# Mutational analysis of a minibinder against YoeB

## The starting design

The starting design was a helical minibinder of 94 residues, modelled against the bacterial endoribonuclease YoeB. All structures and effects on binding described here were predicted by computation, with no input from experiment.

Target sequence: MNKLWSDRAWDDYLYWQLQDKKVVKKINELVKDIERNGLSNGIGHPEPLKYRKAWSRRIDHANRLVYNIDNGNLWIISCKGHYED

Starting binder sequence: NKISEEEIEEQAEDVESILKGLSPEQLKEFKREFRKIKRKEPSMSAEEVKRKLVRMFKKVAPDYKSFAEIILEDMDLEDLEKFIEILFKILERQ

The two are predicted to dock like this:
């Protein structure tokens, strides 16, 4: 499955590469699990977002991975912060 | 740097999601291995508990071995006791 990173998601990922590699490792595990279990099932308590066509999984108490699967591609929308938009 | 009890509970809930994907035979083996670890945990160091937990995942749910390593990495013995107790309660519901 191709992984496509939004500009925001890539900046978030680079931020974590510098600030906390444990968060990077968690994001990587979530991405692998999306590929194993799909959009709505698996680790990180997958939830649909209320105001956009996307899902979230929990990285930690403060951070969420926001993603969607579109046309067989995994879109990674953001991976820093905790919000629904 | 301390892991909150809430975070430990959320990590145990992630393990519950993994358990739901196991076959009945795999779940039975997970329970067997986990009970061995829980029984011996009071006599083990934190690092020994972590190694045994990671080895359990490698044996029963190998796709999640690296996930287990990540969530256990920063747990001290007190954190591990809480995690093991929560996971035990989850397994009793299975």
């Amino acid at each position: 499955m191709n992984k496509l990173w939004s500009d925001r998601a890539w900046d978030d990922y680079l931020y974590w590469q510098l600030q906390d590699k444990k968060v990077v490792k968690k994001i990587n595990e979530l991405v692998k699990d999306i590929e194993r279990n799909g959009l709505s099932n698996g680790i990180g308590h997958p939830e649909p977002l209320k105001y956009r066509k996307a899902w979230s999984r929990r990285i930690d108490h403060a951070n969420r991975l926001v993603y969607n699967i579109d046309n067989g591609n995994l879109w990674i929308i953001s991976c820093k912060g905790h919000y629904e938009d | 740097n301390k892991i909150s009890e809430e975070e430990i509970e959320e990590q145990a809930e992630d393990v519950e999601s993994i358990l739901k994907g196991l076959s009945p035979e795999q779940l039975k083996e997970f329970k067997r291995e986990f009970r061995k670890i829980k029984r011996k945990e009071p006599s083990m160091s934190a690092e020994e508990v972590k190694r045994k937990l990671v080895r359990m995942f490698k044996k029963v749910a190998p796709d999640y071995k690296s996930f287990a390593e990540i969530i256990l990495e920063d747990m001290d013995l007190e954190d591990l006791e809480k995690f093991i107790e929560i996971l035990f309660k989850i397994l009793e519901r299975q």

The binder met the target along two stretches. In binder helix 1, Glu7 and Glu10 formed salt bridges with Arg58 on a target strand. Asp14 and Ile18 of the same helix packed against Ile43 in a target loop, and Asp14 hydrogen-bonded to the backbone of the adjacent Gly44.

The other stretch, binder helix 4 and its flanking loops, lay along a highly charged helical face of the target. Asp63 rested on target Arg36, while Tyr64 packed against target Asp33 and Arg36 and hydrogen-bonded to Asp33 and Asn37. Ser66 hydrogen-bonded to target Glu29 and Lys32. Phe67 lay against target Lys26, Glu29 and Ile43, Ile70 against target Lys25 and Glu29, and Asp74 formed a salt bridge with target Lys22.

Each mutant was built on, and compared with, the best design so far, called the template. Mutations always refer to the binder.

## E7L+I70H

E7L+I70H was predicted to impair binding severely. Leu7 could not maintain the salt bridge to target Arg58. His70 contacted target Lys22, Lys25 and Lys26 but left Glu29, and binder Phe67 lost target Lys26. A polar ring may suit this position less well than an aliphatic chain. New polar contacts with target His61, His45 and Lys26 evidently did not compensate.

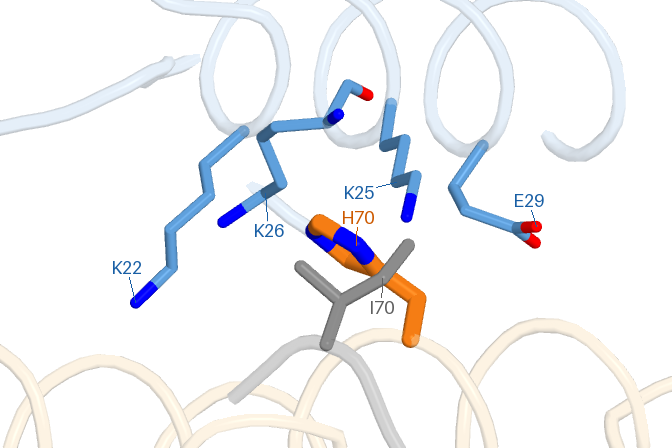
I70H near target Lys22, Lys25, Lys26 and Glu29, with the old side chain in gray, the new one in orange and target residues in blue. Throughout, dashed lines are the polar contacts of just the one model drawn; some don't hold up in repeat predictions, and the text doesn't count them.

## Y64W+F67L

A large loss of binding was predicted for Y64W+F67L. Trp64 packed against target Asp33, Arg36 and Ile43 but, lacking the tyrosine hydroxyl, made no hydrogen bond to Asp33 or Asn37. Leu67 kept the partners of Phe67. Binder Glu7, Asp63 and Ser66 also lost contacts, suggesting a disturbance beyond the mutated sites.

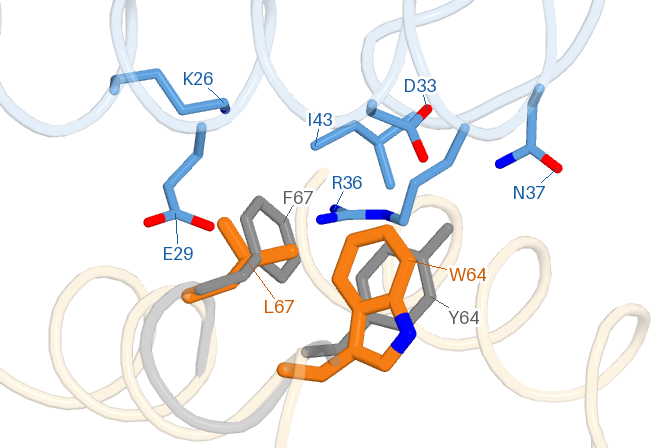
Y64W and F67L with target Lys26, Glu29, Asp33, Arg36, Asn37 and Ile43.

## E7V+Y64L

Combining E7V with Y64L was predicted to impair binding greatly. The mutant could not be placed reliably on the target. Neither aliphatic side chain could supply the polar bonds of the residue it replaced, to target Arg58 at position 7 or to target Asp33 and Asn37 at position 64.

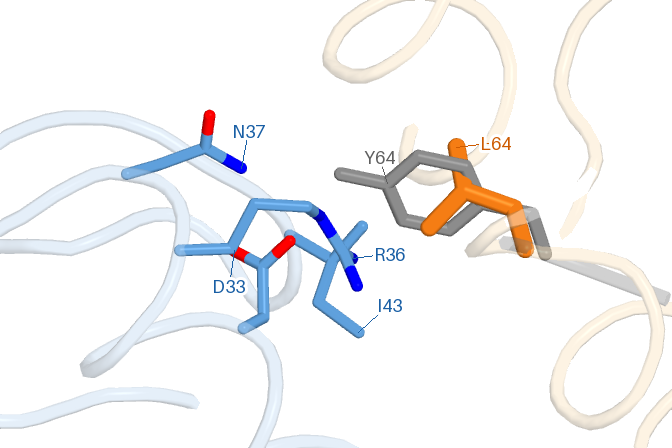
Y64L beside target Asp33, Arg36, Asn37 and Ile43.

## I18V+D63E

The conservative pair I18V+D63E was predicted to impair binding. The shorter Val18 only grazed target Ile43, whereas Glu63 still rested on target Arg36. Binder Tyr64 no longer packed on target Asp33, nor Phe67 on target Lys26, so looser packing was a plausible cause.

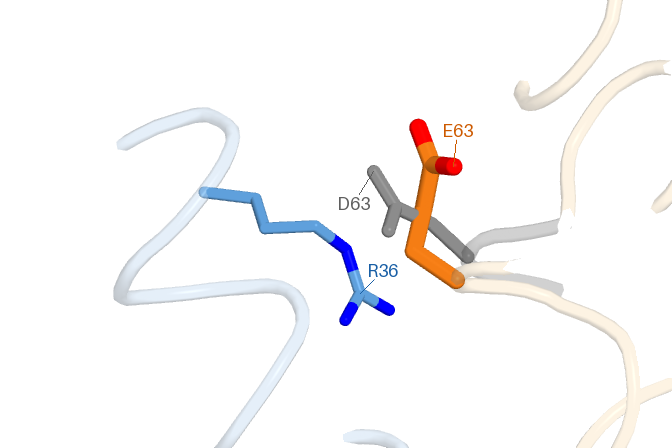
D63E next to target Arg36.

## E7N+I70L

E7N+I70L left predicted binding essentially unchanged, and the template was retained. Asn7 had no lasting target contact, while Leu70 stayed on target Lys25 and exchanged Glu29 for Lys26. The Glu7 salt bridge thus appeared dispensable, unless a gain from Leu70 masked its loss.

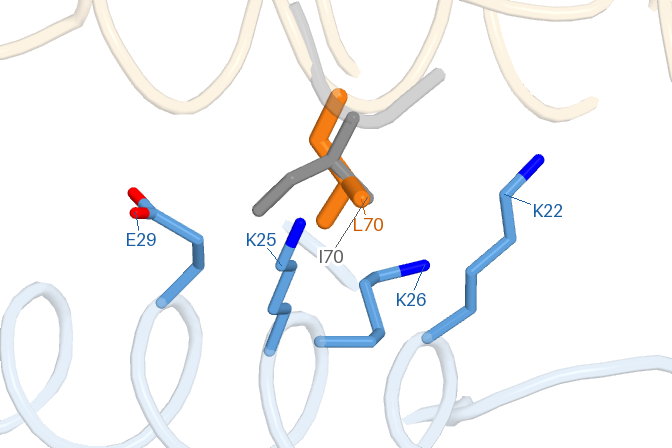
I70L among target Lys22, Lys25, Lys26 and Glu29.

## S66R+E73Q

Binding was predicted to be impaired by S66R+E73Q. In helix 4, Arg66 lay against target Glu29 without the hydrogen bonds that the small serine had made to Glu29 and Lys32. Position 73 stayed peripheral, brushing target Lys22 instead of Lys25, which made Arg66 the likelier cause.

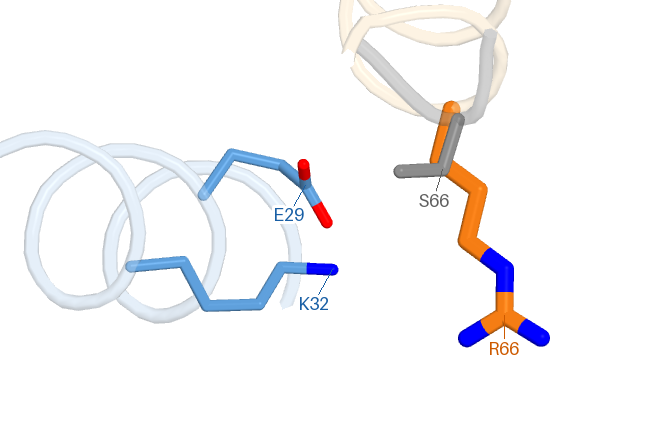
S66R with target Glu29 and Lys32.

## Y64H+D74W

For Y64H+D74W, the prediction was a severe impairment of binding. No dependable arrangement of the complex emerged. Both loops flanking helix 4 were altered: histidine has less reach than tyrosine toward target Asp33 and Asn37, and tryptophan has no charge to pair with target Lys22.

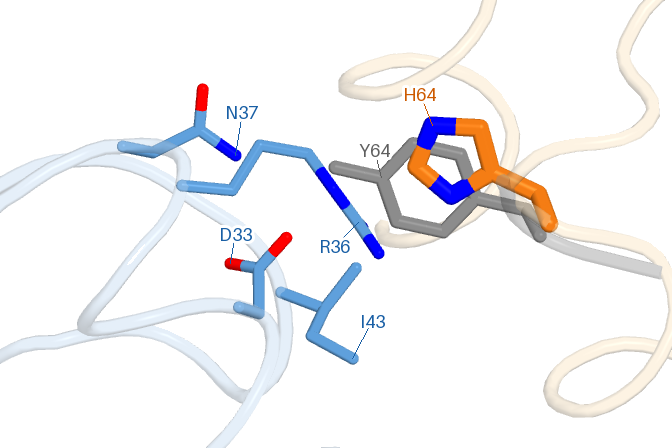
Y64H near target Asp33, Arg36, Asn37 and Ile43.

## Y64M+F67M

The double methionine mutant Y64M+F67M was predicted to bind far more weakly. Its position on the target was uncertain. Flexible chains probably substituted poorly for the rigid rings that had lain against target Arg36 and Ile43, and Met64 also lacked the hydroxyl.

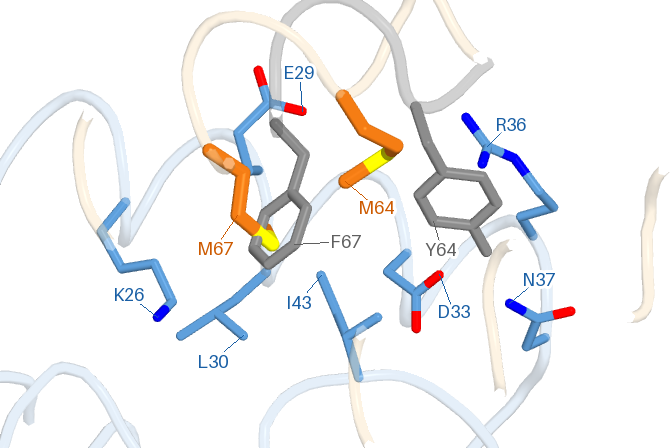
Y64M and F67M with target Lys26, Glu29, Leu30, Asp33, Arg36, Asn37 and Ile43.

## E10R+D14G

E10R+D14G was predicted to impair binding heavily, and yielded no trustworthy pose. Arg10 reversed the charge facing target Arg58. Gly14 removed the side chain that had engaged target Ile43 and Gly44, and may also have destabilized binder helix 1.

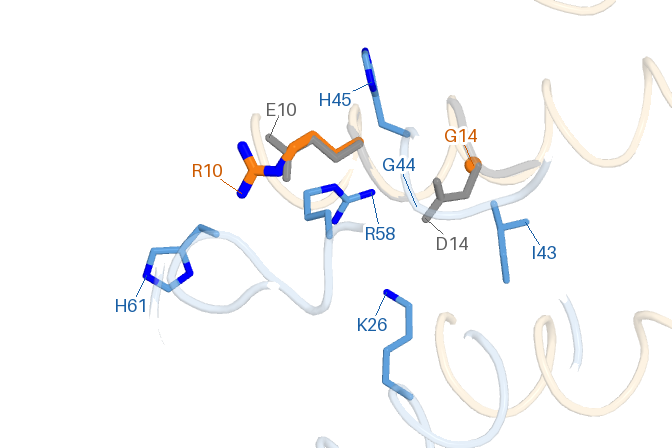
E10R and D14G, overlaid on the template's pose, with target Lys26, Ile43, Gly44, His45, Arg58 and His61.

## D14G+E73Y

Pairing D14G with E73Y also caused a large predicted impairment, with the binder's placement unresolved. Because Glu73 had only skimmed target Lys25, loss of the Asp14 hydrogen bond to the target Gly44 backbone seemed the more probable explanation, although it was not tested alone.

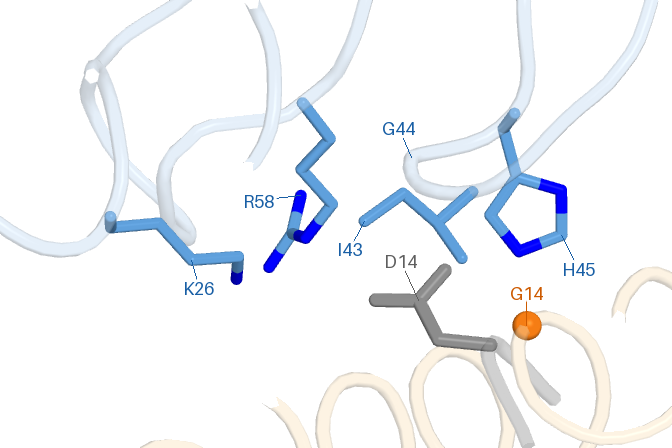
D14G with target Lys26, Ile43, Gly44, His45 and Arg58.

## E7I+E10Y

E7I+E10Y was predicted to impair binding. Ile7 made no persistent contact, and Tyr10 packed on target Arg58 without a complementary charge. Both salt bridges to that arginine were gone, and a new one between binder Asp14 and target Lys26 apparently did not make up for them.

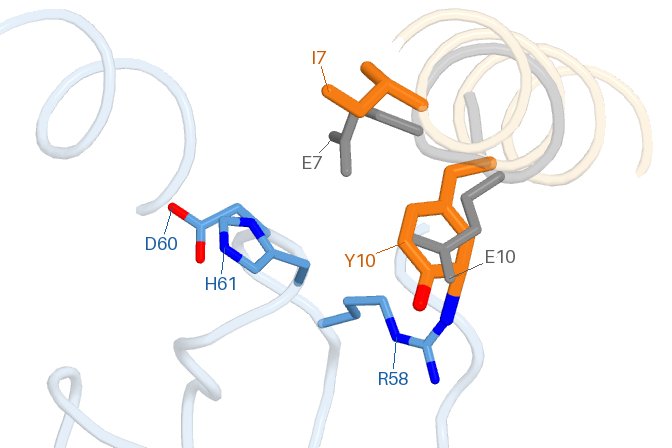
E7I and E10Y near target Arg58, Asp60 and His61.

## E10A+Y64H

Weaker binding was predicted for E10A+Y64H. Ala10 still touched target Arg58 but formed no salt bridge. His64 made only glancing contact with target Asp33 and Arg36 and lost the tyrosine's hydrogen bonds, consistent with a ring too short for this site.

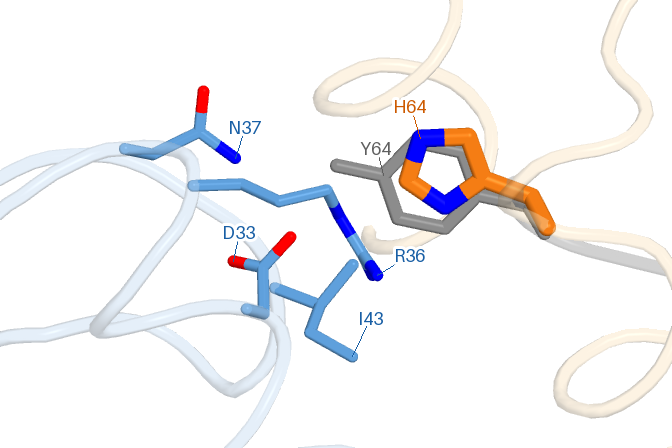
Y64H alongside target Asp33, Arg36, Asn37 and Ile43.

## F67L+D74Y

The mutations F67L+D74Y were predicted to impair binding sharply. Leu67 kept target Glu29 and Ile43 but not Lys26, and Tyr74 lay against target Lys22 with no salt bridge. Binder Glu7 also lost target Arg58. New salt bridges from binder Asp14 and Glu73 to target Lys26 and Lys25, respectively, did not appear to offset these losses.

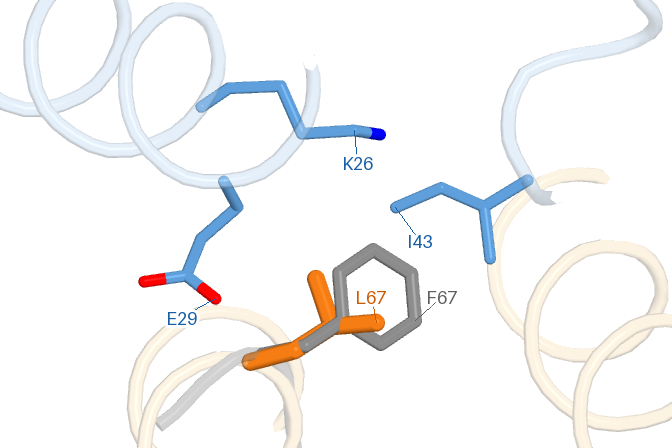
F67L with target Lys26, Glu29 and Ile43.

## D14S+Y64R

With D14S+Y64R, predicted binding fell steeply, and the complex could not be modelled with confidence. Serine may have been too short to reach the target Gly44 backbone, while Arg64 would have brought a positive charge close to target Arg36.

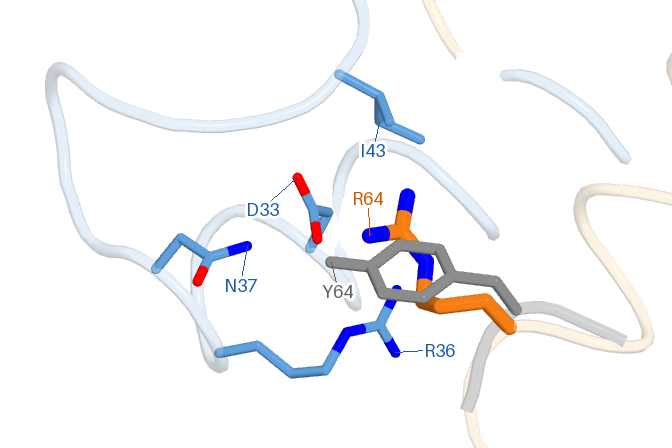
Y64R, overlaid on the template's pose, with target Asp33, Arg36, Asn37 and Ile43.

## I70E+D74Y

I70E+D74Y was predicted to impair binding greatly. Glu70 kept target Lys25 but lost Glu29, whose like charge may have repelled it, and Tyr74 again gave up the salt bridge to target Lys22. Binder Glu7 switched from target Arg58 to Lys22, and Phe67 left target Lys26, suggesting a rearranged interface.

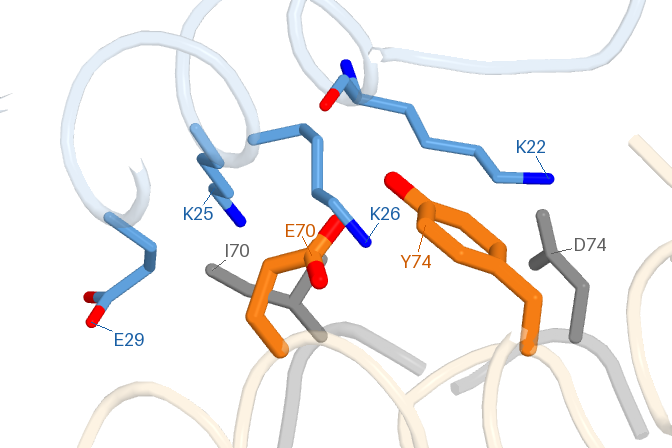
I70E and D74Y with target Lys22, Lys25, Lys26 and Glu29.

## E7K+F67R

A severe impairment of binding was predicted for E7K+F67R, and no reliable pose was found. Lys7 would have faced a like charge in target Arg58. Arg67 replaced a hydrophobic ring with a charged group beside target Ile43 and Lys26, probably a poor match for both.

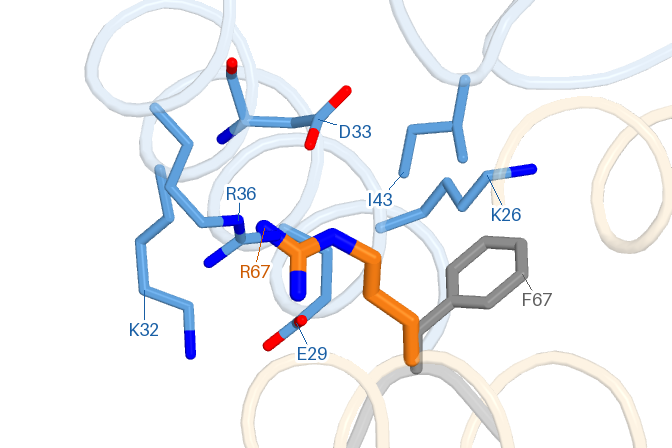
F67R, overlaid on the template's pose, with target Lys26, Glu29, Lys32, Asp33, Arg36 and Ile43.

## E10H+L91V

E10H+L91V was predicted to improve binding and became the template. His10 gave up the salt bridge to target Arg58 but still packed against it, and added a hydrogen bond to target His45. Binder Phe67 gained a backbone hydrogen bond with target Glu29. Position 91, in helix 5, had no steady target contact before or after. His10 was therefore the more obvious contributor, but an indirect effect of Val91 could not be excluded.

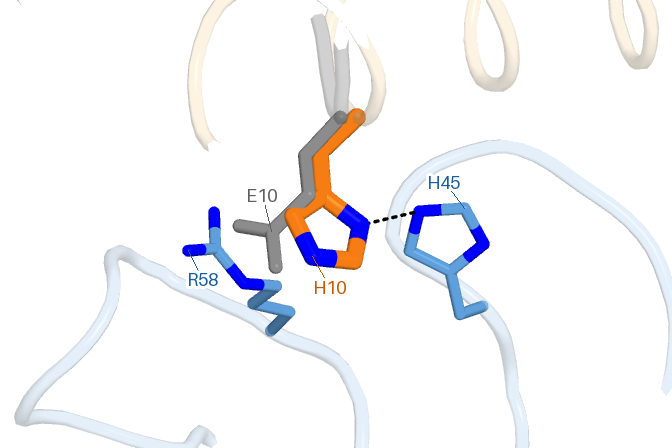
E10H with target His45 and Arg58.

## K2N+S17A

Adding K2N+S17A to the new template was predicted to improve binding further, and both mutations were carried forward. Position 2, in the N-terminal loop, made no lasting target contact. In the template, Ser17 had packed on target Gly42 and hydrogen-bonded to its backbone, whereas Ala17 only brushed Gly42 and Ile43. The contacts did not explain the gain, although alanine may have stabilized helix 1.

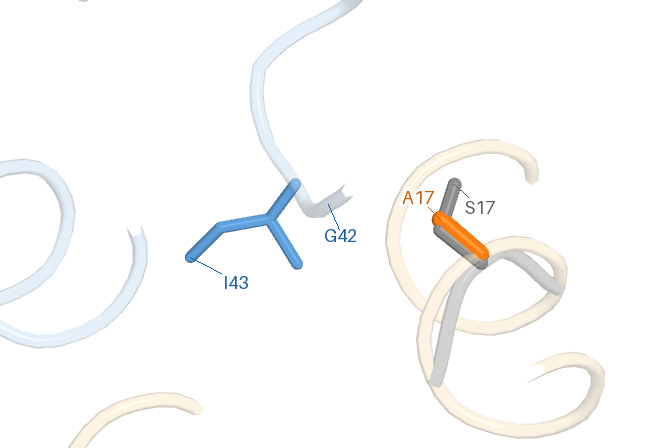
S17A beside target Gly42 and Ile43.

## D63M+D74F

D63M+D74F was predicted to impair binding severely, so the template stood. Met63 and Phe74 still packed against target Arg36 and Lys22, respectively, but the Lys22 salt bridge was lost. Removing acidic groups from beside these basic residues probably cost more than the nonpolar contact returned.

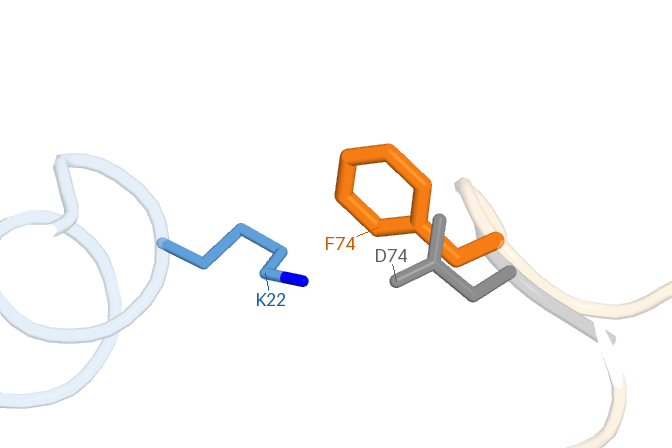
D74F next to target Lys22.

## The final design

The best design carried K2N+E10H+S17A+L91V and was predicted to bind better than the starting design, with a confidently modelled interface.

Final binder sequence: NNISEEEIEHQAEDVEAILKGLSPEQLKEFKREFRKIKRKEPSMSAEEVKRKLVRMFKKVAPDYKSFAEIILEDMDLEDLEKFIEILFKIVERQ

Most of the original contacts persisted. His10 packed on target Arg58, but in this model it was binder Glu13 that hydrogen-bonded to target His45, so the bond from His10 was not a constant feature.

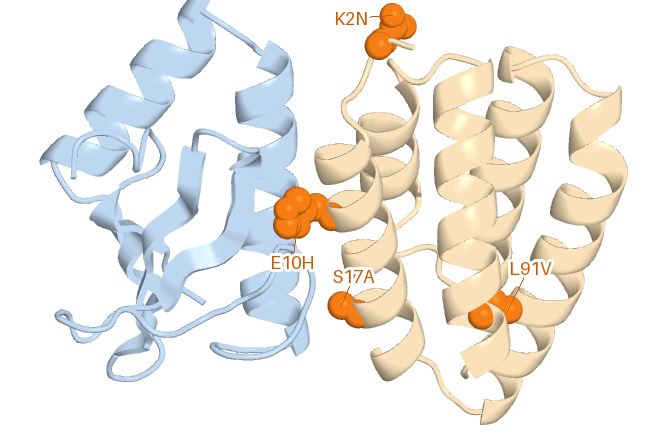
The final complex, with the target in pale blue, the binder in pale orange and side chains that differ from the start as orange spheres.

## What the predictions favored against YoeB

Because mutations were made in pairs, the preferences at individual positions were inferred. The most consistent were for binder Tyr64, with a ring against target Arg36 and a hydroxyl for Asp33 and Asn37; Phe67, with a hydrophobic ring against target Lys26, Glu29 and Ile43; Asp14, which bonded to the target Gly44 backbone; and Asp74, whose charge matched target Lys22. Every mutant altered at any of these positions was predicted to bind less well.

With less evidence, the predictions favored a small hydrogen-bonding residue at binder position 66, aspartate at 63, isoleucine at 18, and isoleucine or leucine at 70. Histidine at 10 and alanine at 17 each accompanied a predicted gain, and Glu7 could be exchanged for asparagine alongside Leu70 at little apparent cost.

The predictions argued against lysine or arginine facing target Arg58, aromatic residues in place of binder Asp74, and glycine or serine in place of binder Asp14. They favored keeping the existing aromatic packing and polar pairings, since new contacts elsewhere repeatedly failed to make up for their loss.